Q: The target is menaquinone-dependent protoporphyrinogen IX dehydrogenase from Aeromonadaceae: MGKLLVLYSSCNGQTKKIIAAMTDEFAGYEVDMVDLHTLPRKNLSKYDKVLLGASIRYGHFHHSVYSFIYAHSEQLEVADAGFFCVCLTARKPEKADPKNNAYVKKFLAKSSWRPKSIGVFAGALKYSEYNWWQTRIIQLIMKITGGSTDTSRDIEFTDWELVKGFARKFIGGRAAERQ

The starting minibinder is: SEQERLLRILDKIAAKVESPETRRMYDFLSRPARAFAYARVSPGEEEKLGQFLDQVEGADPSLRVV

Folding the sequences together gives this model.
Amino acid sequence: MGKLLVLYSSCNGQTKKIIAAMTDEFAGYEVDMVDLHTLPRKNLSKYDKVLLGASIRYGHFHHSVYSFIYAHSEQLEVADAGFFCVCLTARKPEKADPKNNAYVKKFLAKSSWRPKSIGVFAGALKYSEYNWWQTRIIQLIMKITGGSTDTSRDIEFTDWELVKGFARKFIGGRAAERQ
Amino acid sequence: SEQERLLRILDKIAAKVESPETRRMYDFLSRPARAFAYARVSPGEEEKLGQFLDQVEGADPSLRVV
Repeated sequence: MGKLLVLYSSCNGQTKKIIAAMTDEFAGYEVDMVDLHTLPRKNLSKYDKVLLGASIRYGHFHHSVYSFIYAHSEQLEVADAGFFCVCLTARKPEKADPKNNAYVKKFLAKSSWRPKSIGVFAGALKYSEYNWWQTRIIQLIMKITGGSTDTSRDIEFTDWELVKGFARKFIGGRAAERQ
Repeated sequence: SEQERLLRILDKIAAKVESPETRRMYDFLSRPARAFAYARVSPGEEEKLGQFLDQVEGADPSLRVV
């Protein structure tokens, strides 16, 4: 049975929901989930694969993402490791391509780590968690930008087939298996 | 602070509203939003505000404040 480390930085729970959907594809792996916000230190050599998932805060990733990468840089260089970004702009298909996503570009410019797999997934608007004036702010923005103004339920923009496809590729590791 | 961030984002939204309808929507929401920005809030409430404002910036990145 393989051993997978999943590190996450989640702000509104959608990153954790995406990971939960990915675990359906991780059959045959024992999954350890670790919150990056606790500033963990890990021995990555104990794991067959490593996955790091992060959502955007203030237009960038939480500092614990970079702290972890810096502290484990040598281990990450040799690890079979993937990365994914969760951001609302990825609701536009062109922004769900890592090559065209500004947050991924900034991450790669700021970090020495080059993950073997990179995914970009859309998040959600959690209207059930907002008060009335917060809901009105989002409604106004969606009206200005041409999106849906229906606030009667949460809106998930996440493409679950894209998420599952990424997870299958990541866990399959065809290139790593041939080595 | 996240409350200061809210005020700056409200100003940016105000600059983007151009129609009578969106102006009325802005006027309706701005009063309670600014009242919250000047209110005394708990650290938990400020953290939740920050999470909400991250979603606002995600919906329209031109609203990002420094």

A: Every structure and binding effect described here is predicted by computation, not measured.

Q: The first trial is E2Y. Binder E2 forms a salt bridge with target R57 and hydrogen-bonds to Y58. Does the mutation affect binding?

A: Yes, it is predicted to weaken it, and no reliable pose emerges. The bulky ring may suit this polar spot poorly.

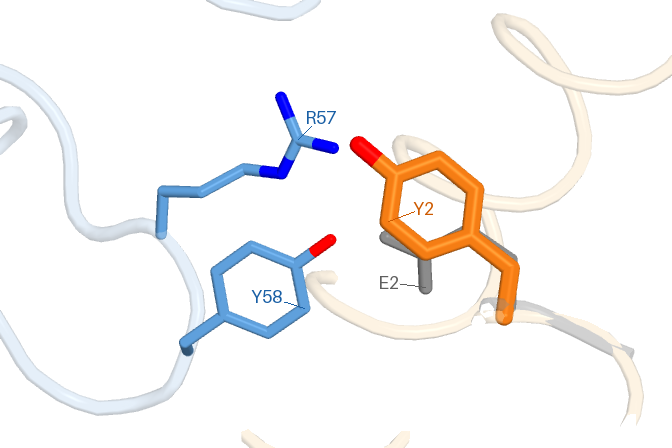
E2Y overlaid on the parent's pose near R57 and Y58, with the old side chain gray, the new one orange and target residues blue. These views use one predicted model apiece and draw its polar contacts as dashes; only those that persist from model to model count as bonds in the text.

Q: Binder F28 rests against target R136. How does F28M compare with the parent sequence?

A: It probably matches it. Methionine only grazes target W132, suggesting that the ring's contact is dispensable.

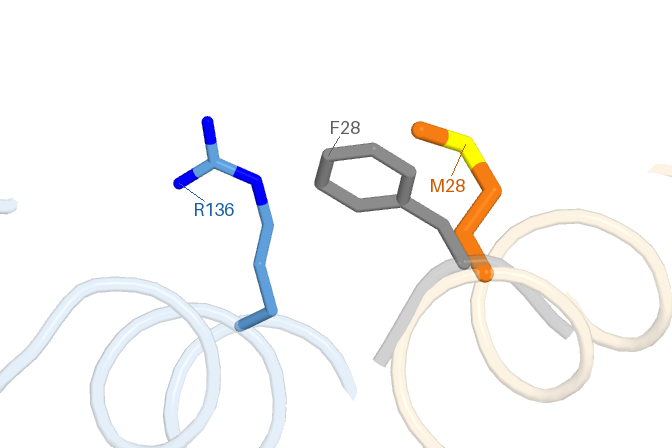
F28M beside target R136.

Q: How does a variant with E2R, I13R, D54E and A59V bind? On the target, E2 and D54 engage R57 and Y58, I13 touches L140 and I141, and A59's backbone hydrogen-bonds to R91.

A: Far more weakly, the prediction says, with no dependable pose. Arginines facing target R57 and a hydrophobic patch are plausible culprits, though neither is tested alone.

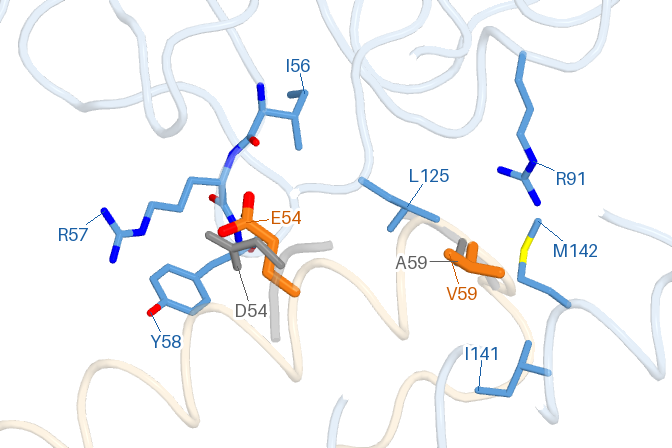
A59V and D54E with target R57, Y58, R91 and I141.

Q: Do Y26E, Q51E, Q55Y and E57K together change binding? Y26 touches target L140, Q51 hydrogen-bonds to target C11's backbone, and Q55 and E57 make only glancing contacts.

A: Yes, predicted binding falls sharply and the pose is uncertain. A charge beside target L140 or crowding at binder position 55 could be responsible.

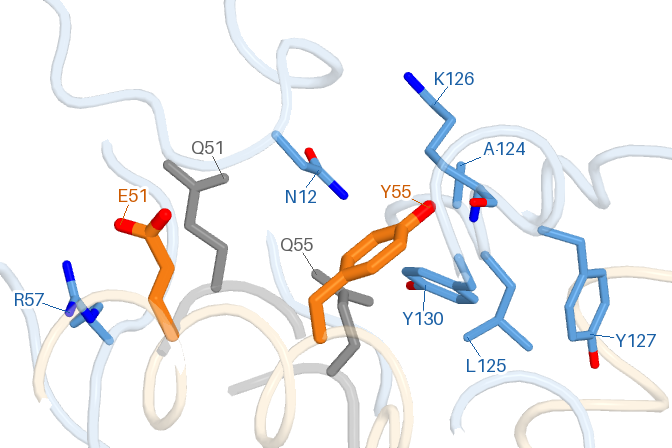
Q55Y and Q51E overlaid on the parent's pose near target N12, R57 and Y130.

Q: How does A59E fare, replacing the alanine whose backbone bonds to target R91?

A: It probably underperforms the parent, with no convincing pose. Despite the nearby arginine, the target is largely hydrophobic here, so burying a carboxylate is likely costly.

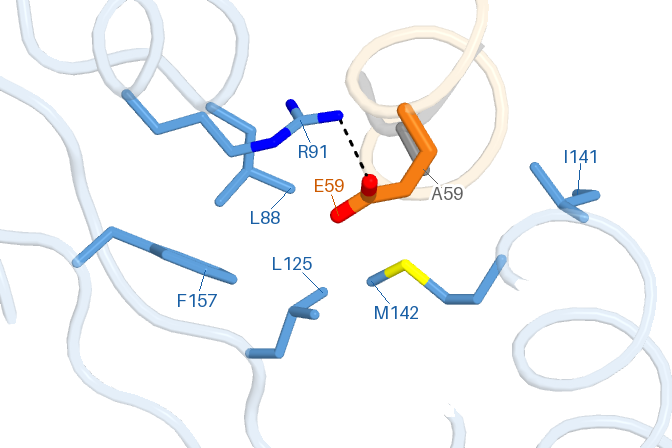
A59E among target L88, R91, L125 and M142.

Q: Describe binding with F28P, D54S, P61K and R64H. The old residues contact target R136, R57 and Y58, T89, and G59, respectively.

A: It is predicted to bind much like the parent. S54 loses the salt bridge but hydrogen-bonds to the backbone of target Y58 and G59, which may compensate. The other new residues make little or no contact.

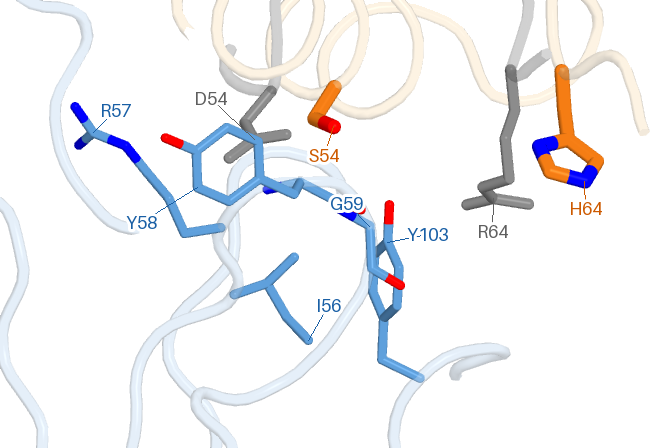
D54S and R64H near target R57, Y58, G59 and Y103.

Q: Does A59L do anything to binding? The alanine offers just its backbone bond to target R91.

A: Yes, it strengthens predicted binding and joins the parent sequence. Leucine keeps that bond and nestles among target L88, R91, L125, I138, I141 and M142, apparently filling a hydrophobic pocket that alanine leaves empty.

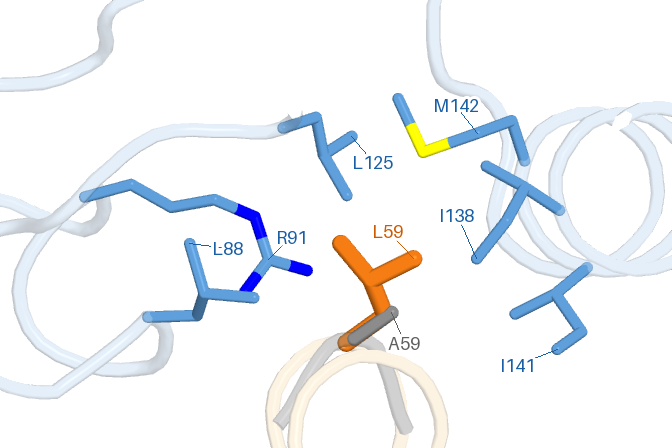
A59L among target L88, R91, L125, I138, I141 and M142.

Q: Evaluate Y26F, A33S, D54N and L59Y. Y26 touches target L140, A33 touches W133, D54 engages R57 and Y58, and L59 occupies the pocket.

A: The combination probably falls short of the parent. F26 keeps its contact, S33 makes only faint ones and N54 has no stable partner. Y59 reaches target F157 but leaves I138 and I141. Any of these losses could contribute.

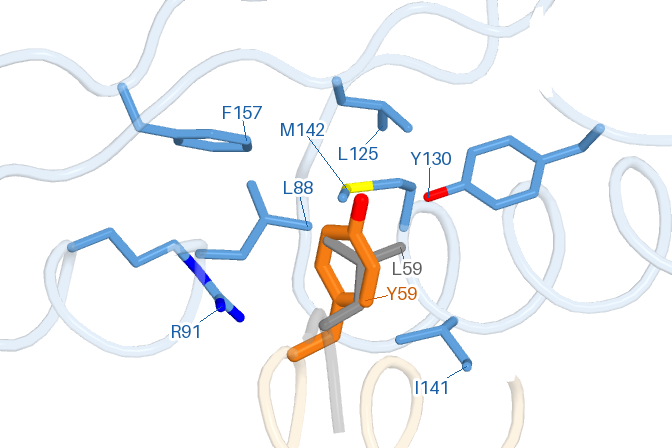
L59Y among target L88, R91, M142 and F157.

Q: Binder I13 lies against target L140 and I141. How does the I13V variant bind?

A: About as well as the parent, by prediction. Valine retains only L140, and binder K16 loses target I144, so these contacts seem to have some slack.

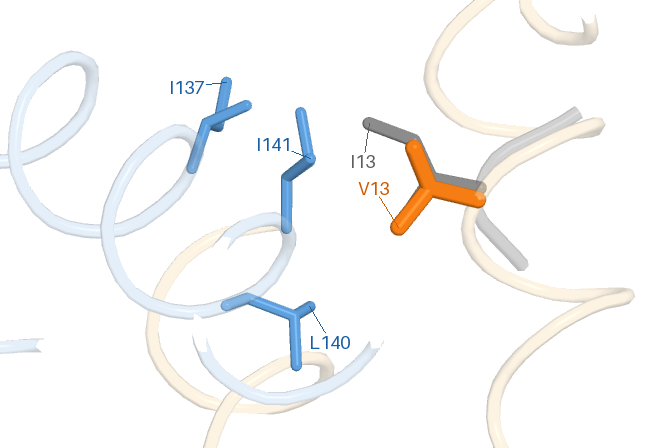
I13V near target I137, L140 and I141.

Q: Do E2K, A33S, E47K and F52A alter binding? On the target, E2 contacts Y58, A33 touches W133, E47 pairs with R57, and F52 sits against Y130, Q134, I137 and I138.

A: Yes, they greatly weaken it in the model, leaving no trustworthy pose. Lysines may repel target R57 while alanine leaves a cavity, but the effects cannot be separated.

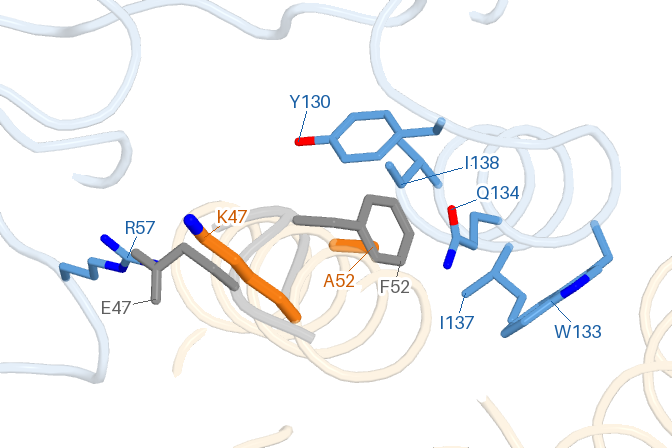
F52A and E47K with target R57, Y130, Q134 and I138.

Q: How do R5I, D54M, L59Y and P61D compare with the parent? R5 touches target Y58, D54 engages R57 and Y58, L59 fills the pocket, and P61 touches T89.

A: They probably do far worse, and the pose is unresolved. Methionine cannot make aspartate's polar bonds and tyrosine may fit awkwardly, though no single cause is established.

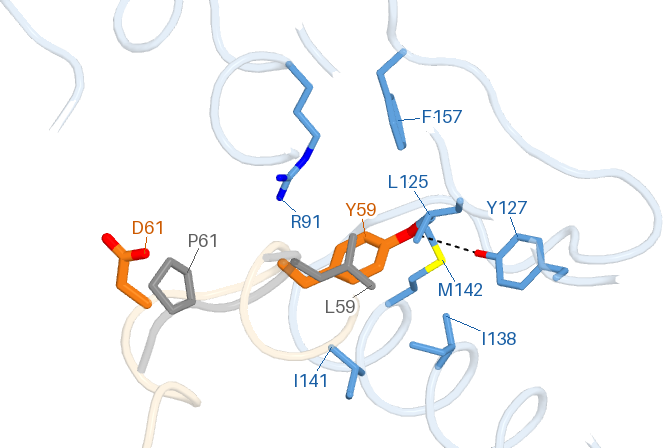
L59Y and P61D near target R91, L125, M142 and F157.

Q: Binder Q51 now only brushes target C11 and R57. How does Q51R bind?

A: Much as the parent does, according to the prediction. Arginine merely skims C11, so it presumably gains and loses little.

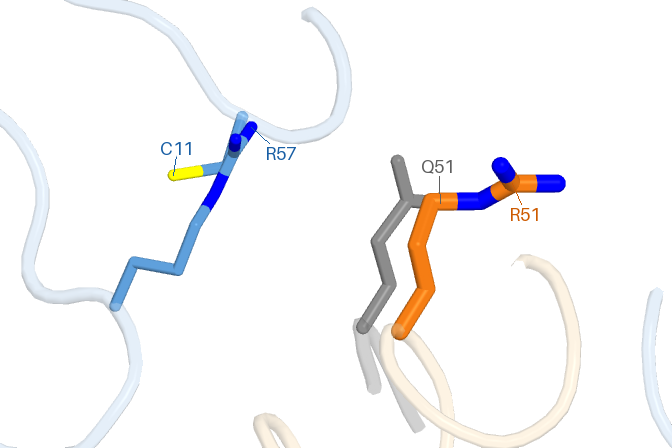
Q51R near target C11 and R57.

Q: Does T22G matter? The threonine touches target L140 and K143.

A: Not really, it is predicted to be neutral. Both contacts fade, while binder V17 picks up target L140, perhaps offsetting the loss.

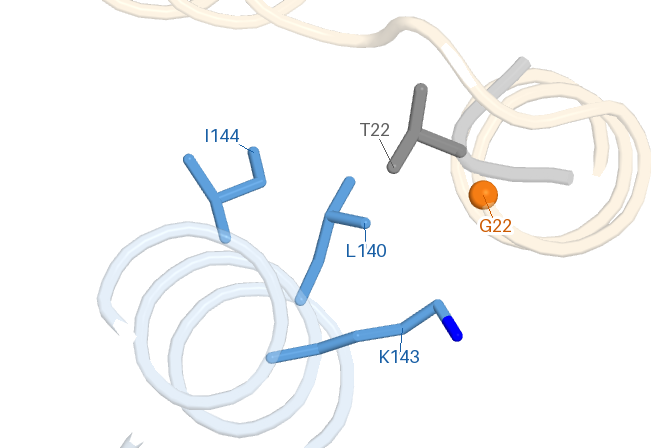
T22G near target L140, K143 and I144.

Q: Evaluate Q55D. The glutamine touches target L88 and hydrogen-bonds to Y130 and the backbone of A124.

A: It probably outperforms the parent and is carried forward. Aspartate gives up A124, keeps the other contacts and adds target L125. A short hydrogen-bond acceptor may fit better beside Y130.

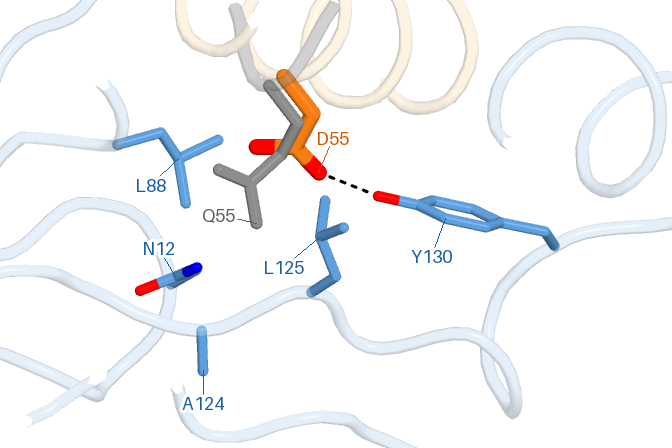
Q55D among target L88, A124, L125 and Y130.

Q: Describe binding with E2Q, T22D, Y26L and F52L. E2 hydrogen-bonds to target Y58, T22 and Y26 touch L140, and F52 meets Y130, Q134, I137 and I138.

A: It is predicted to be far tighter, and all four enter the parent sequence. Q2 and L26 stay against their partners, D22 forms a salt bridge with target K143, and L52 loses I137 but bonds to Y130 through its backbone. Binder K48 and Q51 also gain target Y130 and E129, respectively. Charge pairing and a closer fit may both help, but no mutation can take sole credit.

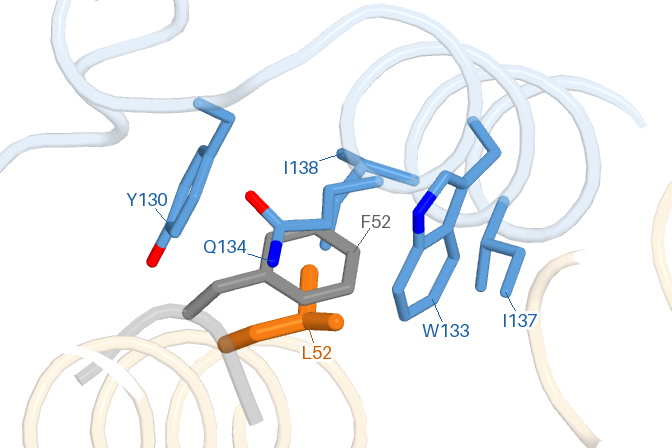
F52L among target Y130, Q134, I137 and I138.

Q: Do D22A, F28E, Q51M and L52F affect binding? D22 pairs with target K143, F28 now touches W132, Q51 bonds to E129 and Y130, and L52 contacts Y130, Q134 and I138.

A: Yes, predicted binding drops steeply. E28 gains a salt bridge with target R136 and F52 regains I137, but the D22 salt bridge and the hydrogen bonds from positions 51 and 52 vanish, probably outweighing those gains.

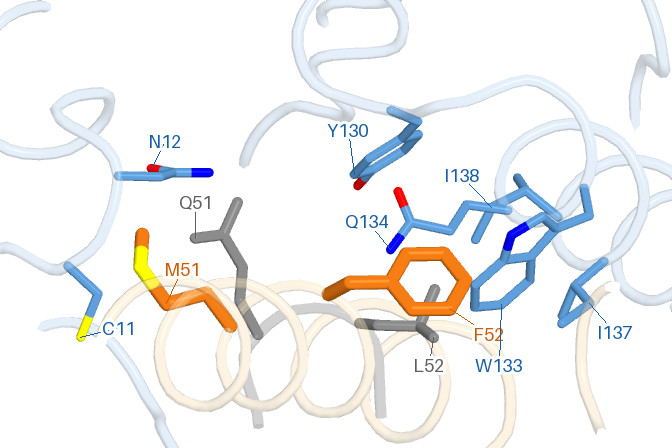
L52F and Q51M near target C11, Y130, Q134 and I138.

Q: How do L10F, D22N, D55N and L59K fare? L10 grazes target I137, D22 pairs with K143, D55 bonds to Y130, and L59 sits in the pocket.

A: They probably fall far below the parent, with no credible pose. Lysine in a hydrophobic pocket beside target R91 is a likely problem, though the other mutations may contribute.

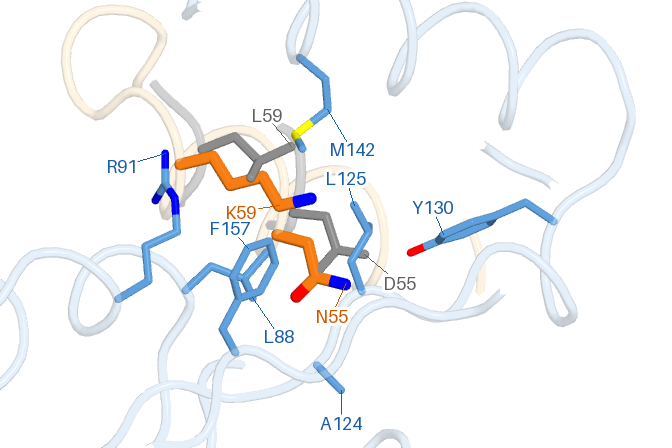
L59K and D55N overlaid on the parent's pose near target L88, R91 and Y130.

Q: Binder D54 touches target R57 and Y58 and hydrogen-bonds to the backbone of Y58 and G59. How does D54Q bind?

A: Far more weakly, by prediction. Glutamine keeps the backbone bonds and touches target I56 and R57, while it and binder R5 stop resting against Y58. The contacts hardly explain so large a drop. Since serine was tolerated in a combination, length may matter more than charge.

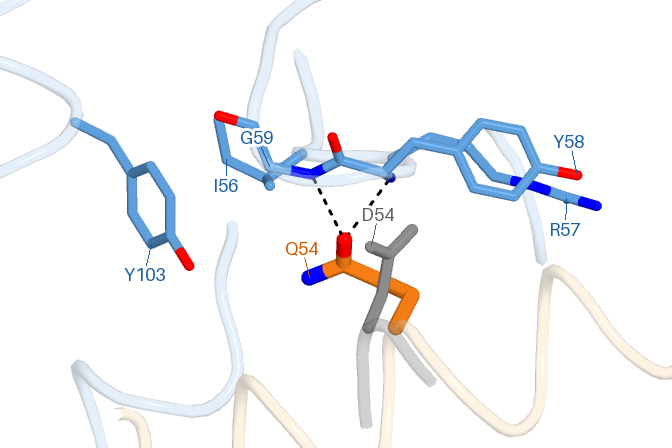
D54Q beside target I56, R57, Y58 and G59.

Q: Which design is best overall?

A: The one carrying E2Q, T22D, Y26L, F52L, Q55D and A59L, which has a confidently modelled interface and is predicted to bind far better than the start: SQQERLLRILDKIAAKVESPEDRRMLDFLSRPARAFAYARVSPGEEEKLGQLLDDVEGLDPSLRVV

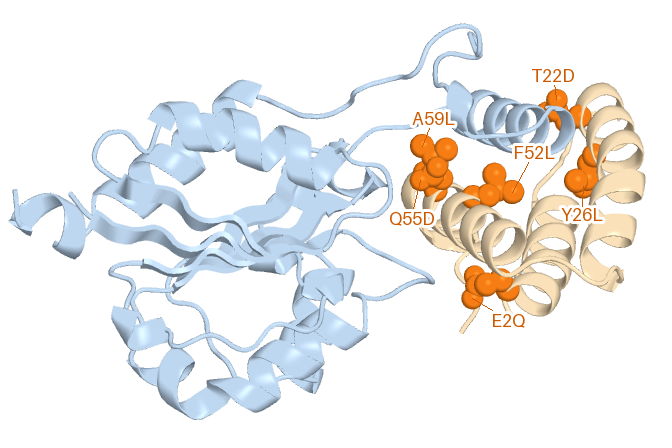
The final complex, with the target pale blue, the binder pale orange and side chains changed from the start as orange spheres.

Q: What does this target want from a binder?

A: The predictions favor leucine at binder position 59, filling the pocket around target L88, I138, I141 and M142, and aspartate at 55, bonding to Y130. Each helps on its own. Position 54 seems to need a short polar side chain against the backbone of target Y58 and G59.

Aspartate at 22 beside target K143, leucines at 26 and 52, and glutamine at 2 are favored as a group. Binder L6, L29, P32, A33 and F36 provide a nonpolar cover for target W133, while position 28 appears forgiving.

The predictions argue against charge in the pocket at 59, long side chains at 54 and tyrosine at 2. On weaker evidence from combinations, they also discourage tyrosine at 59, alanine at 52 and positive charges at 2 or 47, near target R57.